Mutating a minibinder against a stress-response A/B barrel protein

The surface covered by this binder combined helices bearing aromatic, aliphatic and charged side chains, a strand with backbone available for hydrogen bonding, and a loop presenting a phenylalanine. It belonged to a stress-response A/B barrel domain-containing protein from Bacteroidota. All structures and effects on binding described here were predicted by computer, not measured.

Target sequence: MKRVIFLMLIALILSTTVQGQESKEEIQYYRVLAIKFKFGKADEGINRGMNLFKQALTDIGRENMVFQSESGPYDLLVFDPVSKDSPFQDDFRGDHFKAMIEIMGSEEALMKEIQEWSELVESQEIYYYKRIG

Starting binder, 78 residues: SKMEEELKLLWALARNYFPTDVMEEIEKVMTPEEQIAAFKELLKVLKEGDPKKINAVLKGVSRYKKKKNPDFTSIYLQ

The two are predicted to dock like this:
């Protein structure tokens, strides 16, 4: 009886400790792309980007958050979830590139579309954020 | 020229993976031949699809920008 009660107390303490560690949820990190298009080019740039970059991401079963600005210095903000440990060890970029080739029909067609899209862009910044709320 | 056209295509590709200030710094510190070589390596690893190789290319260039943004350093130590 006393040994069983002691073991139950140890298990309770261990469960509380493990629960405390489990309640320390991993903080979600994001790679944030902030895009400004050239004057008068935002609608075209966003539409072409959604039809290629976003569609390819959807085709490989990945999600991100895409926000079009109503105000501020950027036209588009793109939040890609990334690992805390290595934001550059994302495993999707190769699959994403191949999916973009599939959408365009060939590597040559993809490179041409990327070049045309790039000519619409004024600036593009990459930031890293962690979620705190 | 053929080199100029090749660099233009590769530049447009690379711009989708690096911020504008990094791309501007690459232009300042690398010759056209060096830029073509670096961007061809990026294209090669993208086509291979190996995440470790892709991330190594991106990290190498981003370390140059990292000297300007010290908060980025802690994420890089992975």
């Amino acid at each position: 009886m006393k040994r069983v009660i002691f073991l139950m107390l140890i298990a309770l303490i261990l469960s509380t400790t493990v629960q405390g560690q489990e309640s320390k949820e991993e903080i979600q990190y994001y790679r944030v792309l902030a895009i400004k298009f050239k004057f008068g080019k935002a609608d075209e740039g966003i539409n072409r980007g959604m039809n290629l970059f976003k569609q390819a991401l959807t085709d490989i079963g990945r999600e991100n958050m895409v926000f079009q600005s109503e105000s501020g210095p950027y036209d588009l903000l793109v939040f890609d979830p990334v690992s805390k440990d290595s934001p550059f060890q994302d495993d999707f970029r190769g699959d994403h590139f191949k999916a973009m080739i599939e959408i365009m029909g060939s590597e040559e067609a993809l490179m041409k579309e990327i070049q045309e899209w790039s000519e619409l862009v004024e600036s593009q910044e990459i930031y890293y954020y962690k979620r705190i709320g | 020229s053929k080199m100029e056209e090749e660099l233009k295509l590769l530049w447009a590709l690379a711009r989708n993976y690096f911020p504008t200030d990094v791309m501007e710094e690459i232009e300042k510190v690398m010759t056209p031949e060096e830029q073509i070589a670096a961007f061809k390596e990026l294209l090669k690893v993208l086509k291979e699809g190996d995440p470790k190789k892709i991330n190594a290319v991106l990290k190498g260039v981003s370390r140059y920008k990292k000297k300007k943004n010290p908060d980025f350093t802690s994420i890089y130590l992975q």

Each mutant of the binder was compared with its parent, the best design up to that point, and its mutations were carried forward only if it improved on that parent.

The first mutant combined Arg15Gln, Tyr17Phe, Asn55Asp and Ser62Ala, and was computed to be strongly unfavorable. In the parent, Arg15 hydrogen bonded to the target backbone at Ser118, Val121 and Glu122, and Asn55 did so at Phe88 and Asp90. A shorter glutamine and an aspartate unable to donate hydrogen bonds may have broken those links, but the mutant could not be placed reliably on the target.

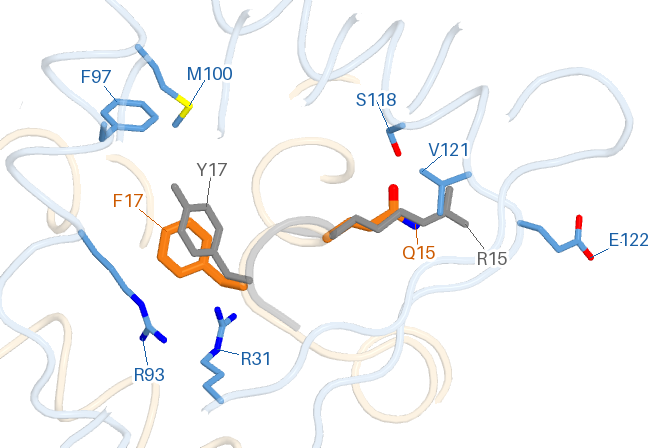
Arg15Gln and Tyr17Phe laid onto the parent's pose near target Phe97, Ser118 and Val121, with old side chains gray, new ones orange and target residues blue. In every panel, a dashed line is a polar contact in that particular model; the text goes by what most predictions agree on, which may be fewer bonds.

Glu48Lys, Leu58Phe, Ser62Gly and Lys65Glu together were computed to be unfavorable. Phe58 kept leucine's contact with target Arg93 and also reached target Phe88, while the binder shifted position. The other sites made little or no contact, though glycine may have destabilized the binder's fourth helix.

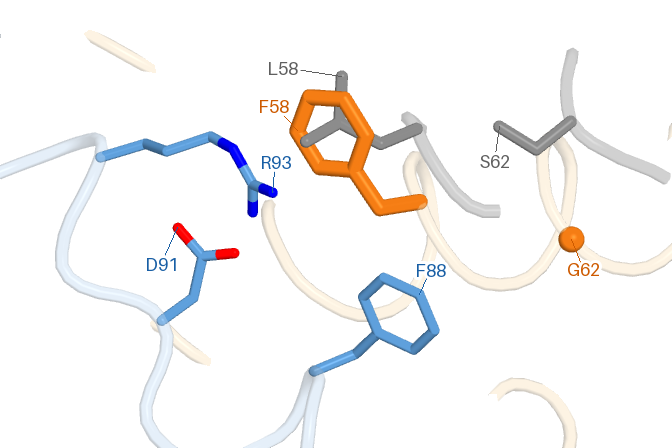
Leu58Phe and Ser62Gly with target Phe88, Asp91 and Arg93.

For Asn16Tyr, Asp21Lys, Gly49Asp and Lys65Asn, the computed effect was unfavorable. Lys21 removed a negative charge near target Glu125, while Asp49 gained a salt bridge to target Lys98 but sat near the like charge of target Asp95. Tyr16 stayed against target Phe53, and binder Arg15 lost a hydrogen bond to target Ser118. No single cause stood out.

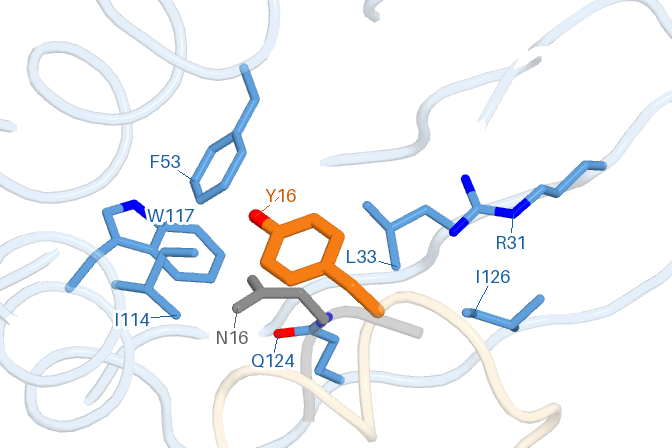
Asn16Tyr among target Arg31, Phe53, Ile114 and Trp117.

Leu43Phe alone was computed to be strongly unfavorable. Leucine, in the binder's third helix, rested against target Phe97. Phenylalanine added target Met111, but binder Arg15 lost a hydrogen bond to target Ser118, suggesting that the bulkier ring disturbed the fit elsewhere.

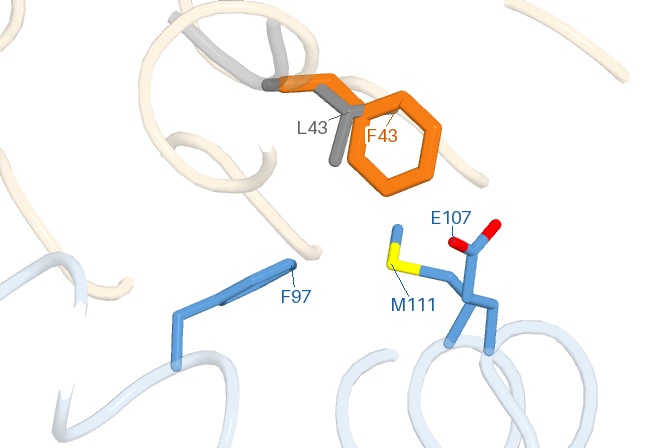
Leu43Phe beside target Phe97, Glu107 and Met111.

Phe72Ile was computed to be neutral. Neither side chain at this loop position made lasting contact with the target, which probably explains the tolerance.

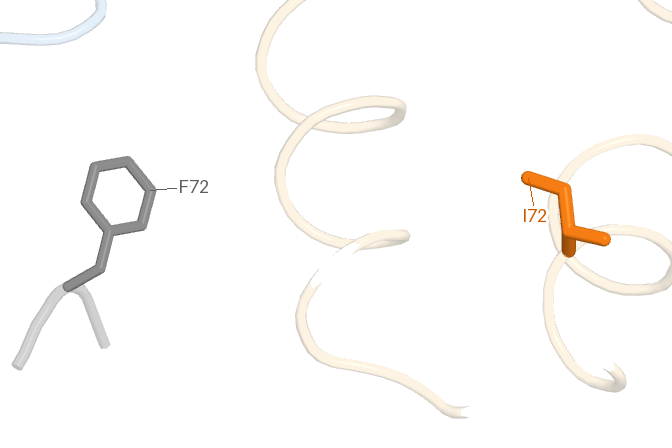
Phe72Ile with the parent laid onto the new pose and no target residue close enough to draw.

A mutant carrying Arg15Tyr, Asn16Val, Gly49Leu and Gln78Tyr was computed to be highly unfavorable. It replaced both the hydrogen-bonding arginine and the asparagine that lay against target Phe53. The prediction gave no dependable bound arrangement, so the new contacts were unknown.

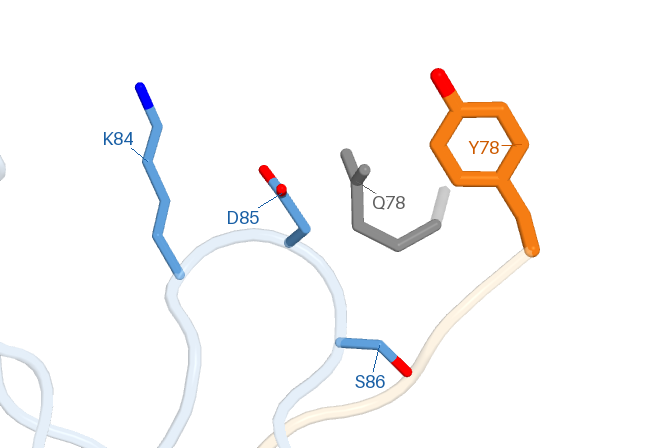
Gln78Tyr laid onto the parent's pose near target Lys84, Asp85 and Ser86.

Leu46Phe, Pro51Gly, Leu58Glu and Phe72Tyr were also computed to be strongly unfavorable, and the binder's placement was uncertain. In the parent, Leu46 touched target Arg93 and Phe97, Pro51 met target Asp91, and Leu58 met target Arg93. Changing size, flexibility and charge at once may have disrupted this patch.

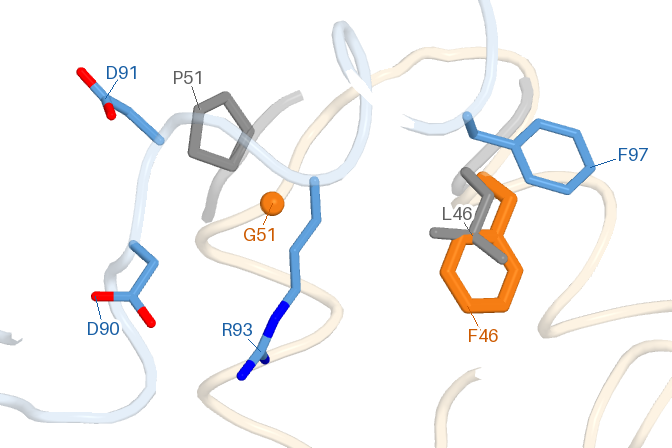
Leu46Phe and Pro51Gly laid onto the parent's pose near target Asp90, Asp91, Arg93 and Phe97.

Pro19Met, in the loop after the binder's first helix, was computed to be favorable. Proline had lain against target Glu125 and Ile126, whereas methionine reached target Phe88 and Tyr128. A long, flexible, sulfur-containing side chain suits aromatic rings, which may have outweighed the packing lost at binder Asn55 and Leu58. This mutant became the parent.

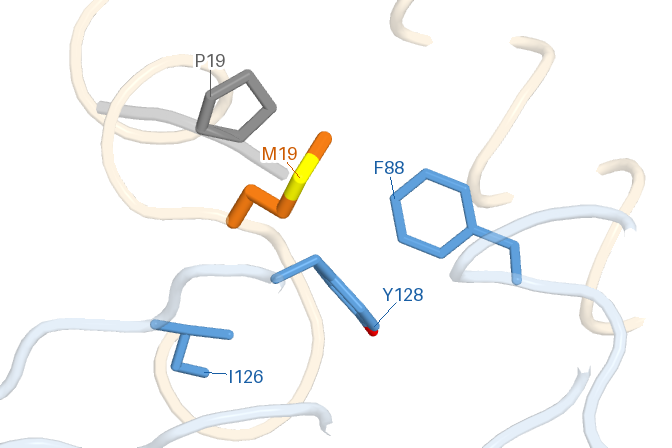
Pro19Met with target Phe88, Ile126 and Tyr128, the earlier binder laid onto the new pose.

Adding Lys8Arg, Leu13Phe, Phe18Ile and Leu46Tyr was computed to be strongly unfavorable. Phe13 gained contact with target Phe97, but Tyr46 lost it, and position 8 gave up a salt bridge to target Glu119. The backbone hydrogen bond between binder Thr20 and target Ile126 also disappeared. Any of these losses could have contributed.

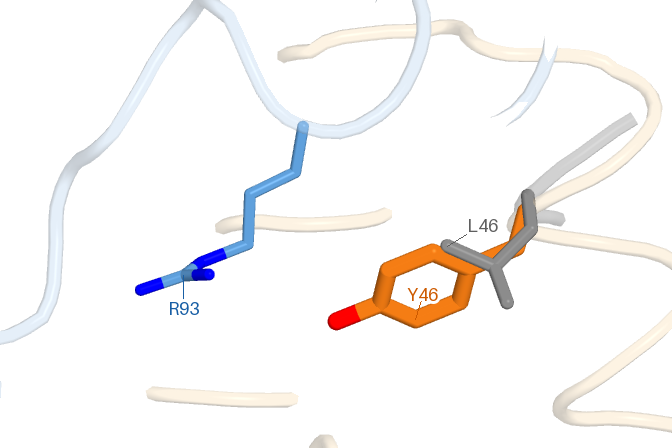
Leu46Tyr beside target Arg93, with the parent laid onto the new pose.

Leu43Phe, now on the Met19 parent, was computed to be unfavorable. The ring again added target Met111 to its contact with Phe97, and binder Met19 and Asn55 gained packing too. These gains do not explain the result, but they show that more contact need not mean better predicted binding.

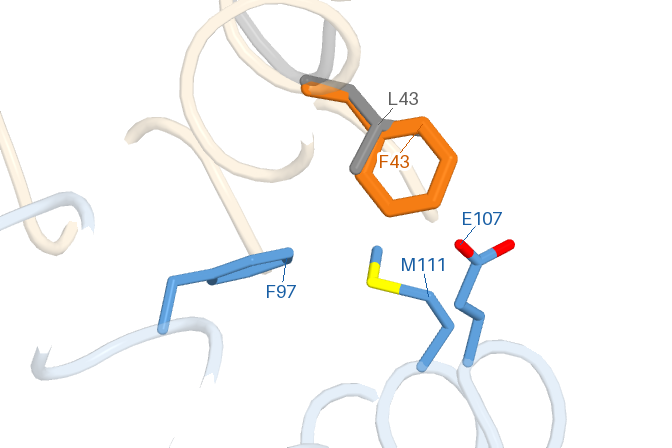
Leu43Phe with target Phe97, Glu107 and Met111.

The combination of Leu13Phe, Gln35Lys, Lys65Leu and Tyr76Phe was computed to be favorable. In the first helix, Phe13 spanned target Phe97 and Met111, where leucine had reached only the methionine. Phe76 settled against Pro87 and Phe88 in the target's loop, where the parent's tyrosine had no stable hold. Positions 35 and 65 stayed off the interface, so the new hydrophobic packing was the likeliest cause, although no mutation was tested alone. All four passed into the new parent.

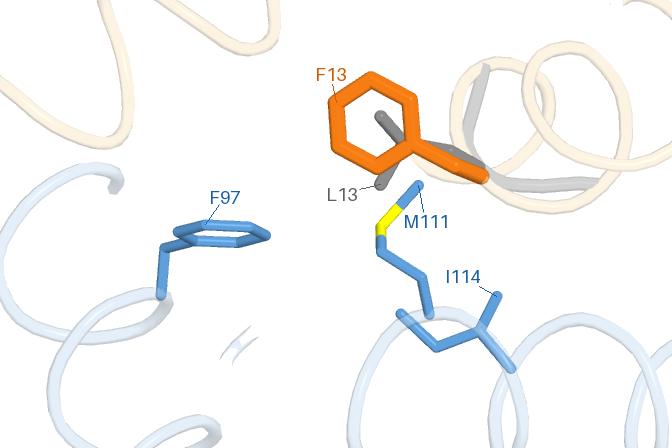
Leu13Phe with target Phe97, Met111 and Ile114.

Arg15Leu, Met19Ser, Thr20Val and Phe76Leu were computed to be highly unfavorable. Leu15 lost the hydrogen bond to target Ser118. Val20 kept the backbone pairing with target Ile126, but lacked the hydroxyl through which threonine also bonded to that backbone. Ser19 still touched target Tyr128, while Leu76 lost target Pro87. The missing polar bonds were plausibly part of the cost.

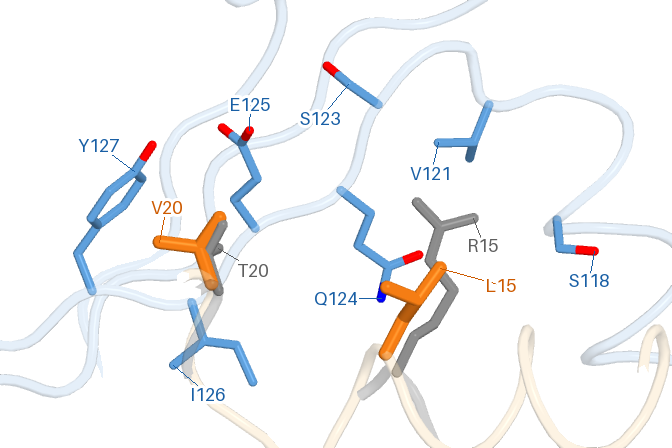
Thr20Val and Arg15Leu near target Ser118, Gln124, Ile126 and Tyr127.

With Arg15Thr, Tyr17Gln, Leu46Glu and Leu58Lys, the computed effect was strongly unfavorable. Target Arg93 gained a hydrogen bond from Gln17 and a salt bridge from Glu46. However, Thr15 made no bond to target Ser118, and Lys58 left target Phe88. The new polar pairings apparently could not compensate, perhaps because stripping water from a charged group is costly.

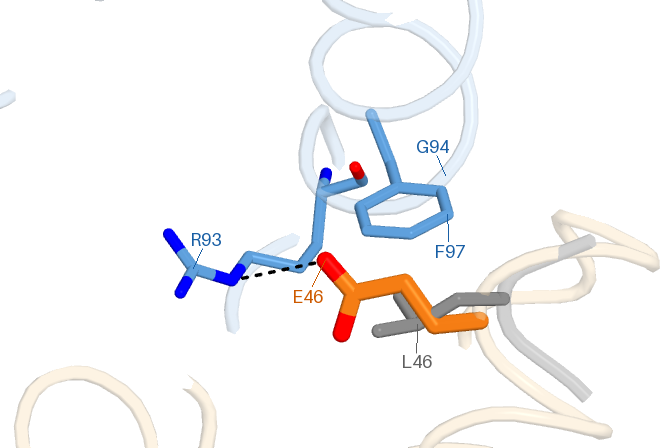
Leu46Glu with target Arg93, Gly94 and Phe97.

Asn16Phe, Leu43Ile, Asn55Asp and Phe76Tyr were computed to be unfavorable as a set. Phe16 traded a hydrogen bond to target Gln124 for packing against target Phe53, Ile114 and Trp117. Meanwhile Ile43 only grazed target Phe97 and Met111, Tyr76 lost target Pro87, and binder Arg15 let go of target Ser118. A gain in one place seemed to come with loosening in others.

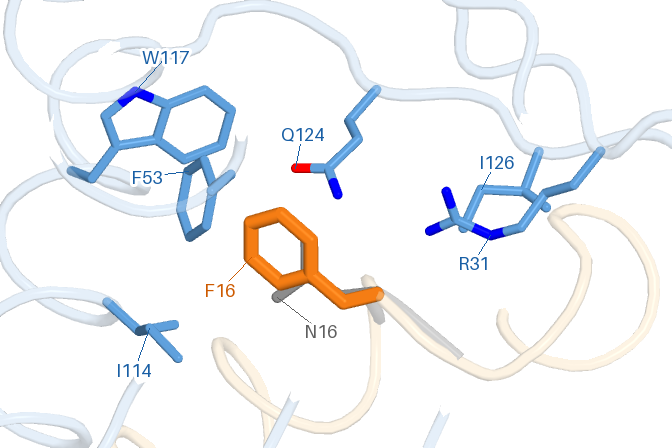
Asn16Phe among target Phe53, Ile114, Trp117 and Gln124.

On its own, Arg15Trp was computed to be unfavorable. Arginine had hydrogen bonded to target Ser118 and held target Gln124 through packing and a backbone bond, whereas tryptophan merely brushed the target strand. This was the clearest evidence that the site suits a long, flexible hydrogen bond donor, and it agreed with every other replacement of Arg15.

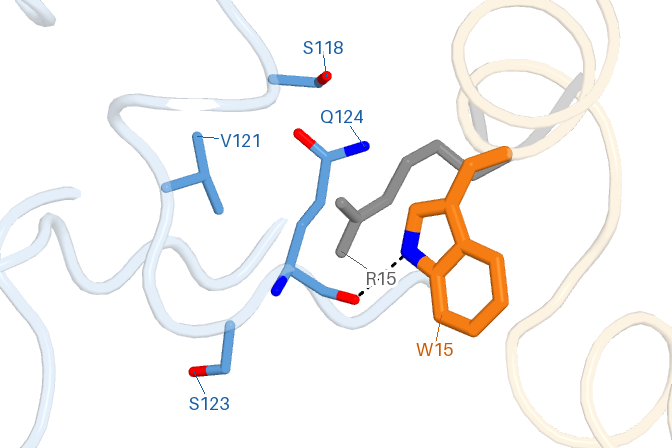
Arg15Trp near target Ser118, Val121, Ser123 and Gln124.

Leu9Met, Thr20Trp, Leu46Ser and Phe76Tyr made a mutant computed to be unfavorable. Each gave up something on the target: Met9 its contact with Gln115, Trp20 the side-chain hydrogen bond to Ile126, Ser46 the packing against Arg93, and Tyr76 the contact with Pro87. Their individual costs could not be separated.

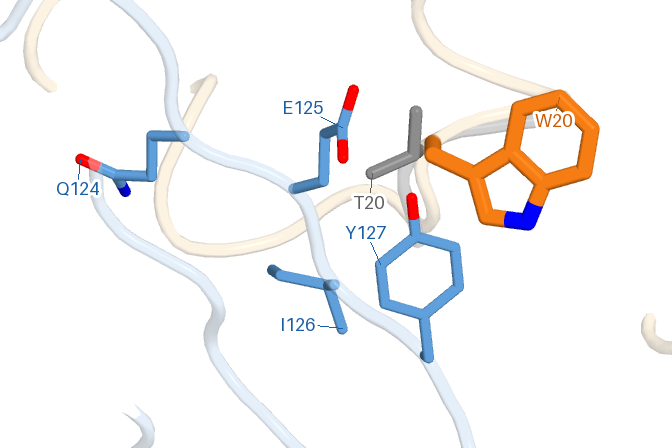
Thr20Trp beside target Gln124, Glu125, Ile126 and Tyr127.

Lys8Arg, Leu43Val, Lys47Leu and Leu58Phe were computed to be roughly neutral, so the parent was kept. Val43 drew back from target Phe97 and Met111. Leu47 lost the salt bridge to target Glu107, but stayed against target Phe97 and gained a backbone hydrogen bond to target Lys98, while Phe58 remained on target Phe88. The lost contacts were either dispensable or offset.

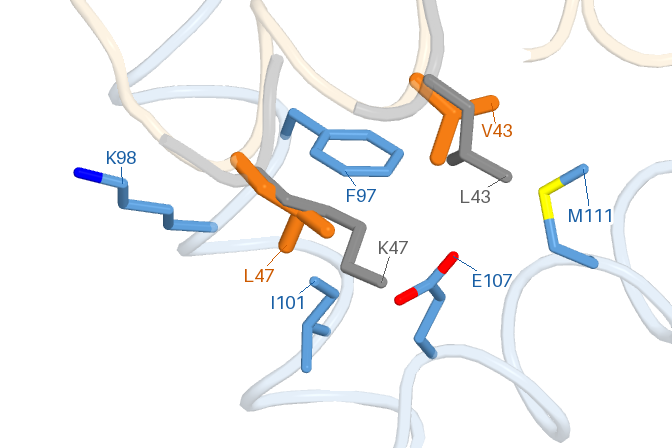
Lys47Leu and Leu43Val with target Phe97, Lys98, Glu107 and Met111.

The best design overall carried Leu13Phe, Pro19Met, Gln35Lys, Lys65Leu and Tyr76Phe. Its interface was confidently predicted and was computed to be far more favorable than that of the starting binder.

Final sequence: SKMEEELKLLWAFARNYFMTDVMEEIEKVMTPEEKIAAFKELLKVLKEGDPKKINAVLKGVSRYLKKKNPDFTSIFLQ

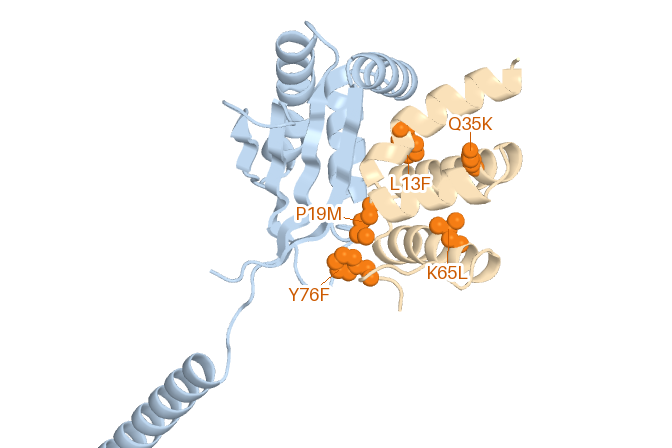
The final complex, with the target pale blue, the binder pale orange and side chains that differ from the start as orange spheres.

Along the target's strand and the neighboring helix, the predictions favored hydrogen bonding: binder Arg15 to target Ser118, binder Asn16 to target Gln124, and binder Thr20 to the backbone of target Ile126. Nearby, a flexible methionine at binder position 19 suited target Tyr128.

Elsewhere they favored hydrophobic side chains of fitting size. Binder Leu9, Phe13, Leu43 and Leu46 covered the target's helical patch around Phe97 and Met111, while binder Leu58 and Phe76 covered its loop at Phe88. The clearest things to avoid were replacing Arg15 and putting phenylalanine at position 43. Evidence from combined mutations also argued, less firmly, against removing the hydroxyl of Thr20, replacing Leu46, or placing a charge at position 58.